# Shaping a minibinder for a Chryseobacterium ABC transporter permease

Our target was an ABC transporter permease from Chryseobacterium, possibly just one domain of it.

Target sequence: MELKEENLINIHHFLPHREPMLMVDYILELTPEKVVTSFEIKADNIFVHNNQFVEAGLIEHSAQTSSSILGQSFFANPESNTKVIGFITNIKKIEIFGLPEAGNKIFSKASLISKYENICQIFCETFLDEKLLIRTEISLFIQEVK

The 65-residue starting binder: QGFLFFIFEFASDDPKVRRILYEISKKYKDNPEKFYEDLKKDEELRKEYIEAKQLFVEDHKKRNQ

The predicted pose of the binder on its target:
Amino acid sequence: MELKEENLINIHHFLPHREPMLMVDYILELTPEKVVTSFEIKADNIFVHNNQFVEAGLIEHSAQTSSSILGQSFFANPESNTKVIGFITNIKKIEIFGLPEAGNKIFSKASLISKYENICQIFCETFLDEKLLIRTEISLFIQEVK
Amino acid sequence: QGFLFFIFEFASDDPKVRRILYEISKKYKDNPEKFYEDLKKDEELRKEYIEAKQLFVEDHKKRNQ
């Protein structure tokens, strides 16, 4: 259980999501344009049905992974009074090759494709071991709220 | 605090899915902790939300064909 010291990046500092909607456990790699995450799918996860993590769950995990690329700029100043609202404006090129089950640990890689003002395009792929499960392009809109 | 988070996304072109996700987003936009609390306690909300998200995914898969 002490493996968590190697993963000192606290996901709560990079994503605003909380249980039962938090679908990322750890950030394993993070740069301004790239993130790698991991997530263990628990049997009581809200997206698990008949022991299987459904497509919406994979999409939610992908979106949270993609959003964490942007989180580093907002959470680097934790004392900021700036509030941020963000949302997914589009998800395209969705390819789902398989669904994982409860107990599986999945890994995602997301890369920033482009950024225009407050709109970011992000490419995300999720794996179970070496098997590609899903590939998407996600558009995010981020807006400051005073 | 310093950062807000988002619990909604733009809905699909399906008006039913769009309305459900929008109504949830509007109800909880200022209180995301309440949304999470209600997802734990309210089975009907949880089922409705997950079904709407599944339809959203299905709709976007159709666009990619």
């Amino acid at each position: 259980m002490e493996l968590k010291e190697e993963n000192l990046i606290n996901i709560h500092h990079f994503l605003p999501h909380r249980e039962p909607m938090l679908m990322v456990d750890y950030i394993l790699e993070l740069t301004p344009e790239k993130v790698v995450t991991s997530f263990e799918i628990k049997a009581d996860n809200i997206f698990v049905h008949n022991n299987q993590f459904v497509e919406a769950g994979l999409i939610e995990h992908s979106a949270q992974t993609s959003s964490s690329i942007l989180g580093q700029s907002f959470f680097a100043n934790p004392e900021s009074n700036t509030k941020v609202i963000g949302f997914i404006t589009n998800i395209k090129k969705i390819e789902i090759f398989g669904l994982p089950e409860a107990g599986n640990k999945i890994f995602s890689k997301a890369s920033l494709i482009s950024k225009y003002e407050n709109i970011c395009q992000i490419f995300c792929e999720t794996f179970l071991d070496e098997k590609l499960l899903i590939r998407t392009e996600i558009s995010l809109f981020i807006q400051e709220v005073k | 605090q310093g950062f807000l988070f988002f619990i909604f996304e733009f809905a699909s072109d399906d008006p039913k899915v769009r309305r459900i996700l929008y109504e949830i987003s509007k109800k909880y936009k200022d209180n995301p902790e309440k949304f999470y609390e209600d997802l734990k306690k309210d089975e009907e909300l949880r089922k409705e939300y997950i079904e709407a998200k599944q339809l959203f995914v299905e709709d976007h898969k159709k666009r990619n064909q």

The site on the target comprised a loop from P16 to M21, loop residues I46, F47 and V54, a helical stretch from E55 to E60, and strand residues between F87 and I94. All structures and binding effects here were computed, not observed. Each mutant carried one binder substitution and was compared with the incumbent, the best design up to that point.

## 1. L4W

We begin in the binder's first strand, where L4 made a backbone hydrogen bond with target V84. Tryptophan was predicted to be tolerated, and the starting design remained the incumbent. W4 bonded to the backbone of target G86 instead; such pairing probably depends little on the side chain.

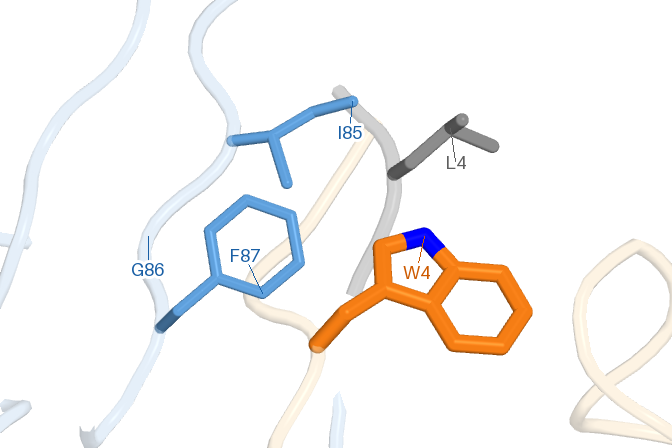
L4W near target I85, G86 and F87, with the old binder laid onto the new pose: old side chain gray, new one orange, target residues blue. Here and below, any dashes link polar atoms that lie close in one sampled model; the text counts only contacts that most of the models share.

## 2. F56A

F56, in the binder's third helix, only grazed target I91. With alanine, predicted affinity rose, and this mutant became the incumbent. A56 made no lasting contact, but binder F10 now packed against target I59. Removing an underused ring may have let F10 settle.

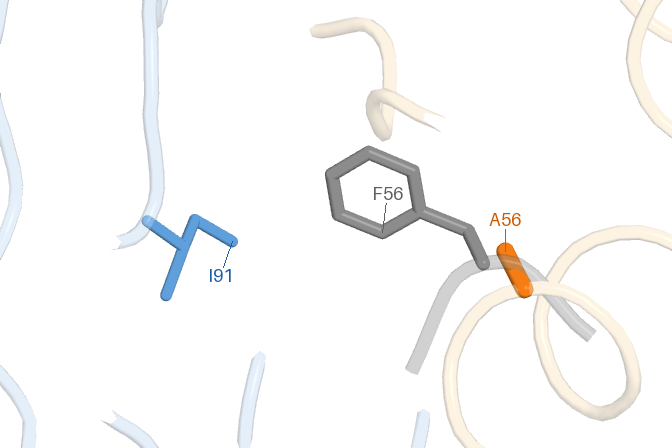
F56A beside target I91.

## 3. Y36W

Now to the second helix, where binder Y36 rested on target H17, R18, P20 and M21. The modelled interface deteriorated with tryptophan. W36 kept the other partners but lost P20, suggesting that the larger ring fitted this loop less well.

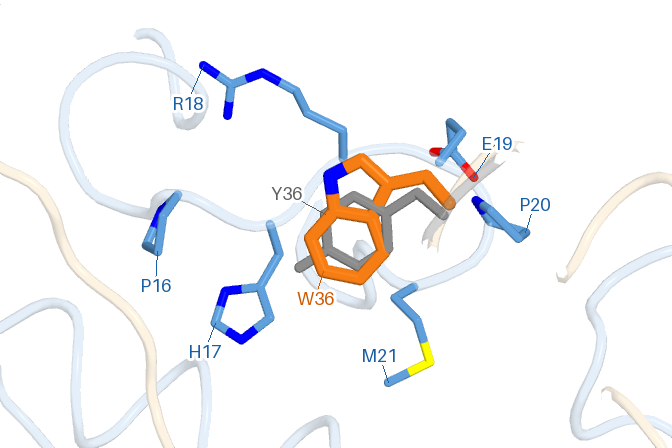
Y36W against target P16 to M21.

## 4. K53I

K53, on the third helix, formed a salt bridge with target E60. Isoleucine was predicted to be severely damaging. The mutant could not be placed on the target with confidence, so we cannot read its contacts, though losing lysine's charge and reach is a plausible cause.

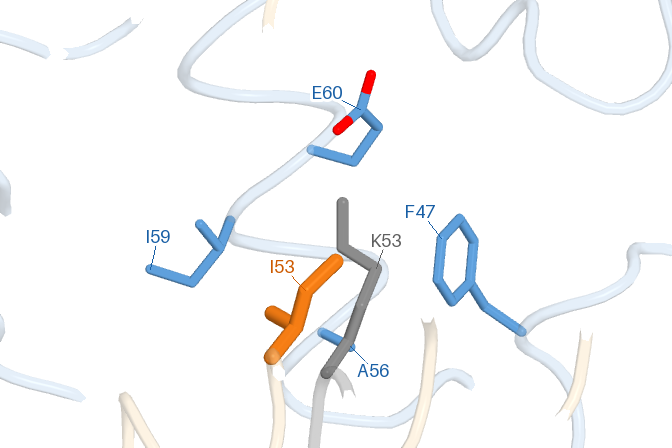
K53I with target F47, A56, I59 and E60.

## 5. F3W

Back in the first strand, binder F3 lay against target F75. Tryptophan left predicted affinity about level, and the incumbent stayed. W3 reached target P16 and I142, while binder F5 left P16, apparently an even trade.

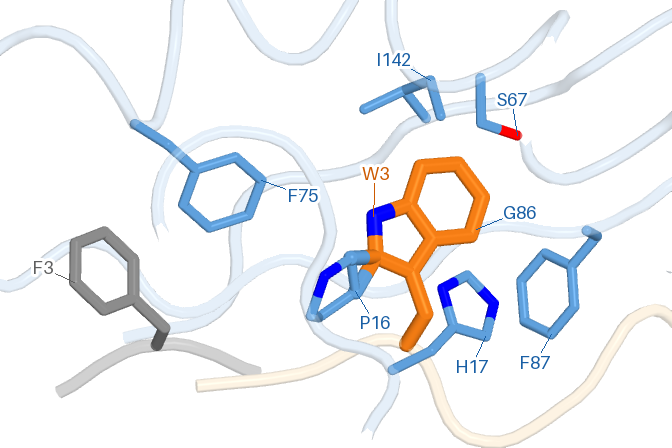
F3W, overlaid on the new pose, near target P16, F75 and I142.

## 6. Y36P

Next, proline replaced binder Y36, the ring lying on target H17, R18, P20 and M21. Predicted affinity fell steeply. P36 merely brushed target R18 through M21, although binder F8 picked up target T89. Proline probably covered too little of the loop and may also have strained the helix.

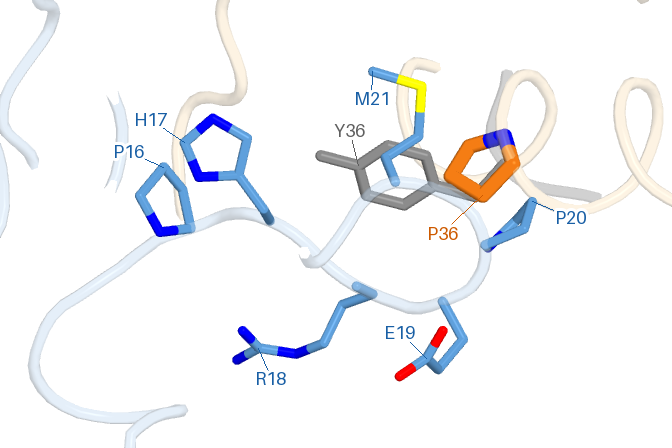
Y36P facing target P16 to M21.

## 7. Q54N

Q54, in the third helix, packed against target V54 and A56 and hydrogen-bonded to the latter's backbone. Shortening it to asparagine was predicted to be damaging. N54 scarcely reached either residue, and the bond disappeared. The binder shifted, gaining contacts with target I88 and F47 but pulling its F10 off target I59 and I91. The amide seemingly needed glutamine's extra methylene.

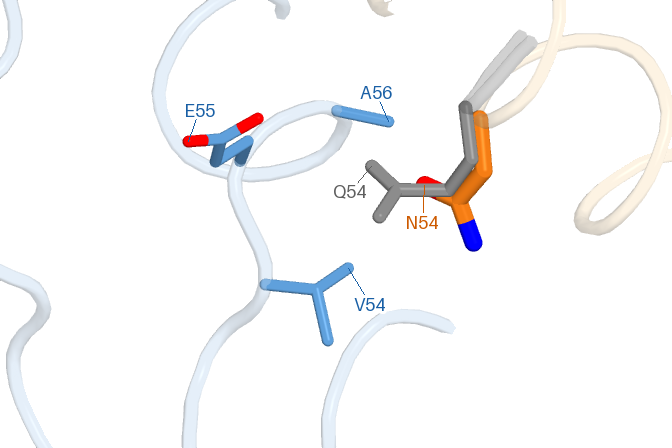
Q54N beside target V54, E55 and A56.

## 8. K53W

Here binder K53, the salt-bridge partner of target E60, became tryptophan. The modelled interface deteriorated. W53 leaned on target A56, but the bridge was gone. As with isoleucine, hydrophobic bulk appeared a poor replacement for a flexible, positive side chain near this glutamate.

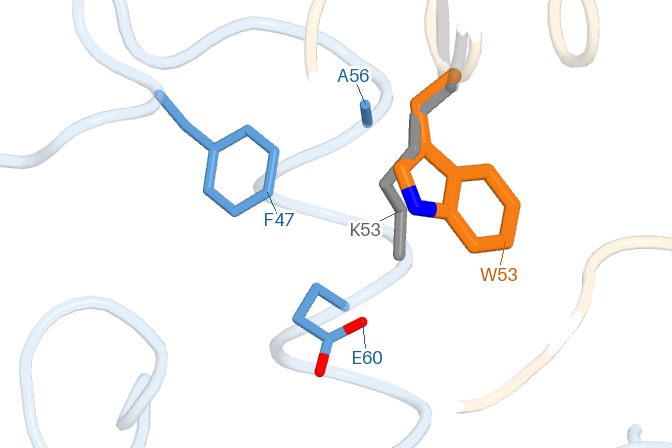
K53W with target F47, A56 and E60.

## 9. K40D

On the second helix, binder K40 lay along target E19 and P20. Predicted affinity fell with aspartate. D40 retained only P20, perhaps because it was shorter and brought a negative charge toward E19.

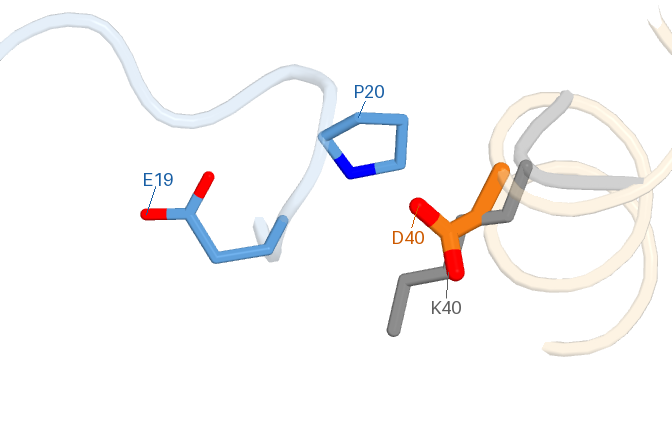
K40D beside target E19 and P20.

## 10. Q1L

At the binder's N-terminus, Q1 made only glancing contact with target K83. Leucine was predicted to be tolerated, without displacing the incumbent. L1 packed on target K83 and V145, and binder E58 no longer sat near the like-charged target E55. Why neither brought a gain is unclear.

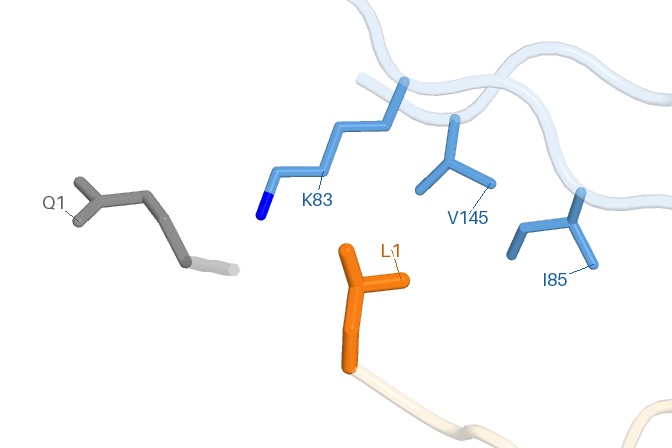
Q1L, overlaid on the new pose, near target K83, I85 and V145.

## 11. L4I

In the incumbent, the binder's strand residue L4 packed against target I85. Isoleucine made little difference to predicted affinity and was not kept. I4 met target G86 and I88, while binder F8 and K53 picked up target I59 and F47, respectively. As with tryptophan, the strand seemed able to find comparable arrangements.

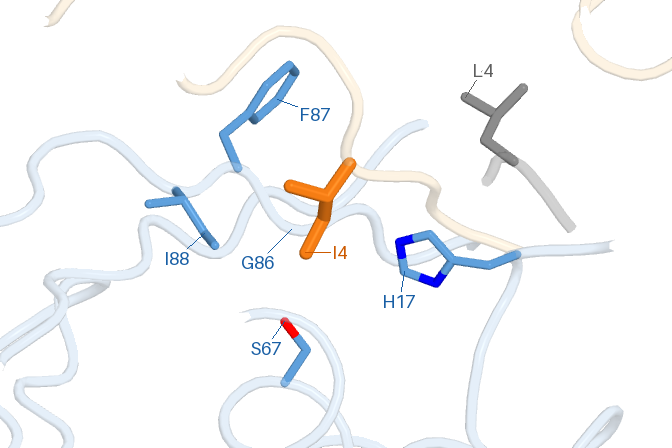
L4I, overlaid on the new pose, near target G86, F87 and I88.

## 12. I50M

Binder I50, in the third helix, sat on target I46 and F47. Methionine was predicted to be damaging. M50 kept both partners and binder K53 gained F47, but binder Q54 lost its packing on target V54 and A56. The longer, more flexible side chain may have unsettled the next helical turn.

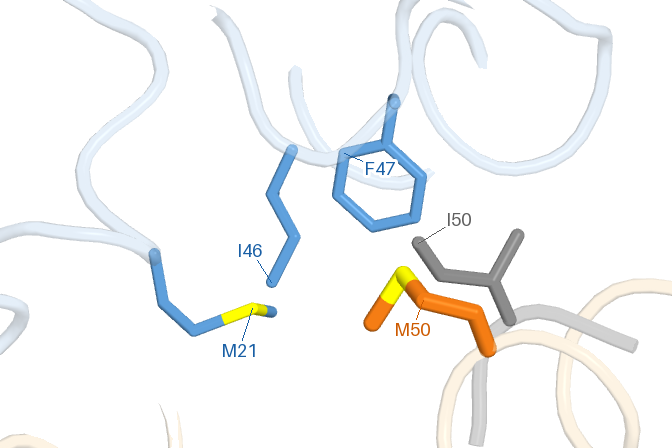
I50M with target M21, I46 and F47.

## 13. F3V

Valine now replaced binder F3, the strand residue touching target F75. The modelled interface held roughly steady, and so the incumbent stood. V3 only skimmed target P16 and V84 to G86, while binder K53 gained target F47. With larger and smaller residues both tolerated, position 3 probably contributed little in this pose.

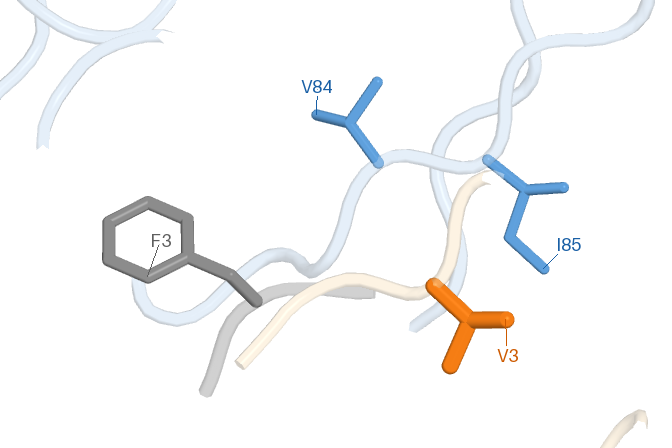
F3V, overlaid on the new pose, beside target V84 and I85.

## 14. F6G

F6, in the loop between the binder's strands, packed against target G86. With glycine, the modelled interface improved, giving a new incumbent that carried both F56A and F6G. The pose shifted, and the G6 backbone hydrogen-bonded to target H17. Binder F3 gained target I88, I7 gained M21 and F8 gained N90, while F5 left P16. Glycine's small size and flexibility probably let the hairpin reseat.

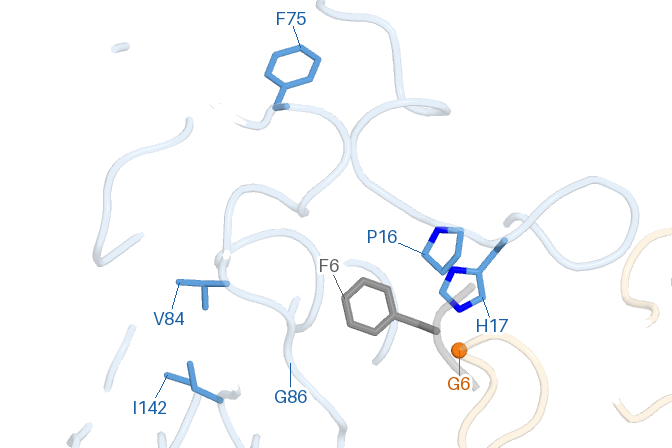
F6G with target P16, H17, V84 and G86.

## 15. E9G

E9, in the binder's second strand, had no persistent target contact. On changing it to glycine, predicted affinity fell. G9 lightly touched target I88 to I91, and the third helix gained contacts with target E55 and K93. However, binder G6 lost its bond to target H17, I7 left M21 and F8 left I88. Glycine within a strand may have loosened the hairpin.

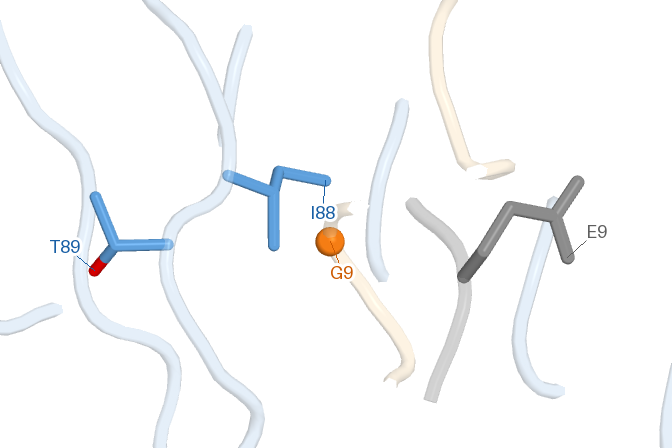
E9G, overlaid on the new pose, beside target I88 and T89.

## 16. F5E

The binder's loop residue F5 by now had no regular partner on the target. Glutamate was predicted to be damaging. E5 found no partner either, yet the pose moved: binder F3 traded target I88 for P16 and G86, the G6 bond to target H17 vanished, and binder I7 left target M21. Direct contacts cannot explain this; F5 may have supported the hairpin's shape.

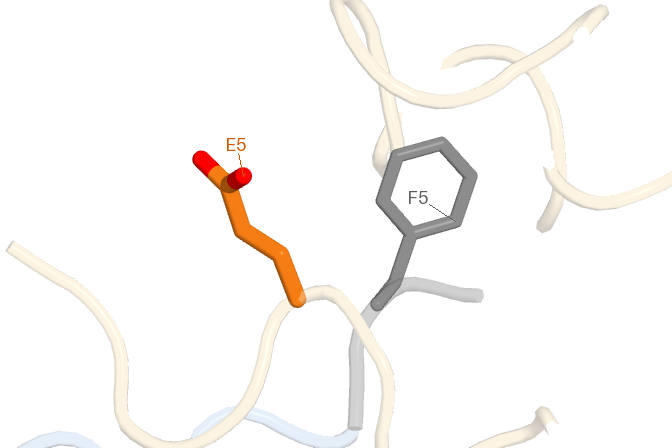
F5E, with no target residue near enough to draw.

## 17. Y36W

We return to tryptophan at binder position 36, where the incumbent's tyrosine now covered target R18, E19, P20 and M21. The modelled interface deteriorated sharply. W36 reached target P16 and H17 but abandoned E19 and P20. The binder shifted, losing the G6 bond to H17 and F3's packing on target F87 and I88. The bigger ring again seemed a poor fit, this time also displacing the hairpin.

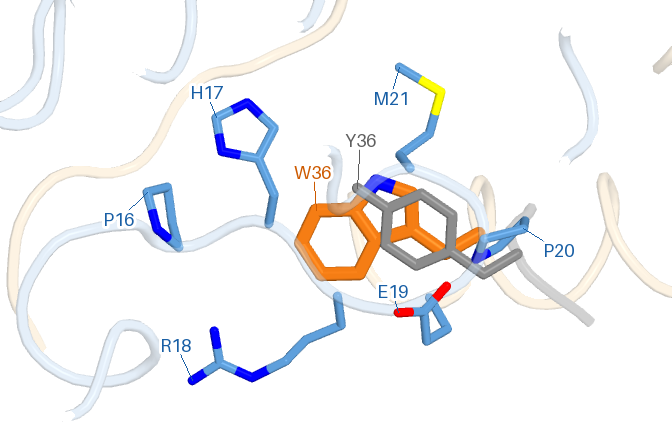
Y36W against target P16 to M21.

## What this target wants

The best design overall combined F6G and F56A. Its predicted affinity was far above the starting binder's, and its interface was modelled with confidence.

Final sequence: QGFLFGIFEFASDDPKVRRILYEISKKYKDNPEKFYEDLKKDEELRKEYIEAKQLAVEDHKKRNQ

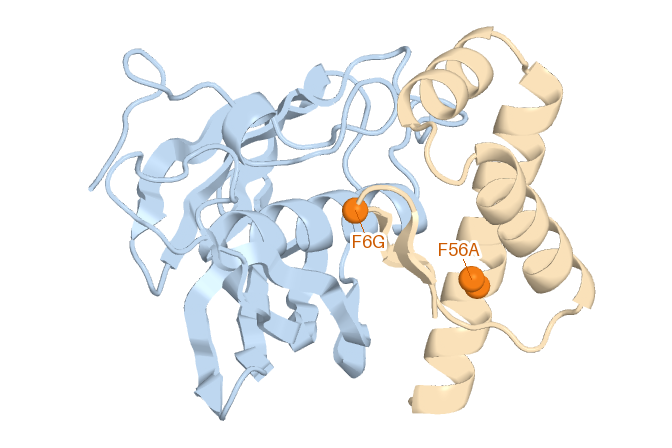
The final complex, target pale blue and binder pale orange, with the side chains changed from the start as orange spheres.

On the binder's second helix, the predictions favored tyrosine at 36 and a long lysine at 40, lying over the target's R18 to M21 loop. On the third, they favored branched I50 against target I46 and F47, glutamine at 54 to reach the backbone of target A56, and small alanine at 56. Lysine was preferred at 53, although it ended up packing on target F47 rather than bridging to E60.

In the hairpin, they favored glycine at 6, its backbone bonded to target H17. Binder I7, F8 and F10 supplied hydrophobic packing on target M21, I88 and I91, and binder K61 paired with target E55, but these went untested. Positions 1, 3 and 4 were permissive, at least before F6G shifted the pose.

The predictions argued against tryptophan or proline at 36, aspartate at 40, methionine at 50, hydrophobic replacements at 53 and a shorter amide at 54. They also disfavored F5E and E9G: even residues that made no steady contact with the target appeared to hold the binding surface in place.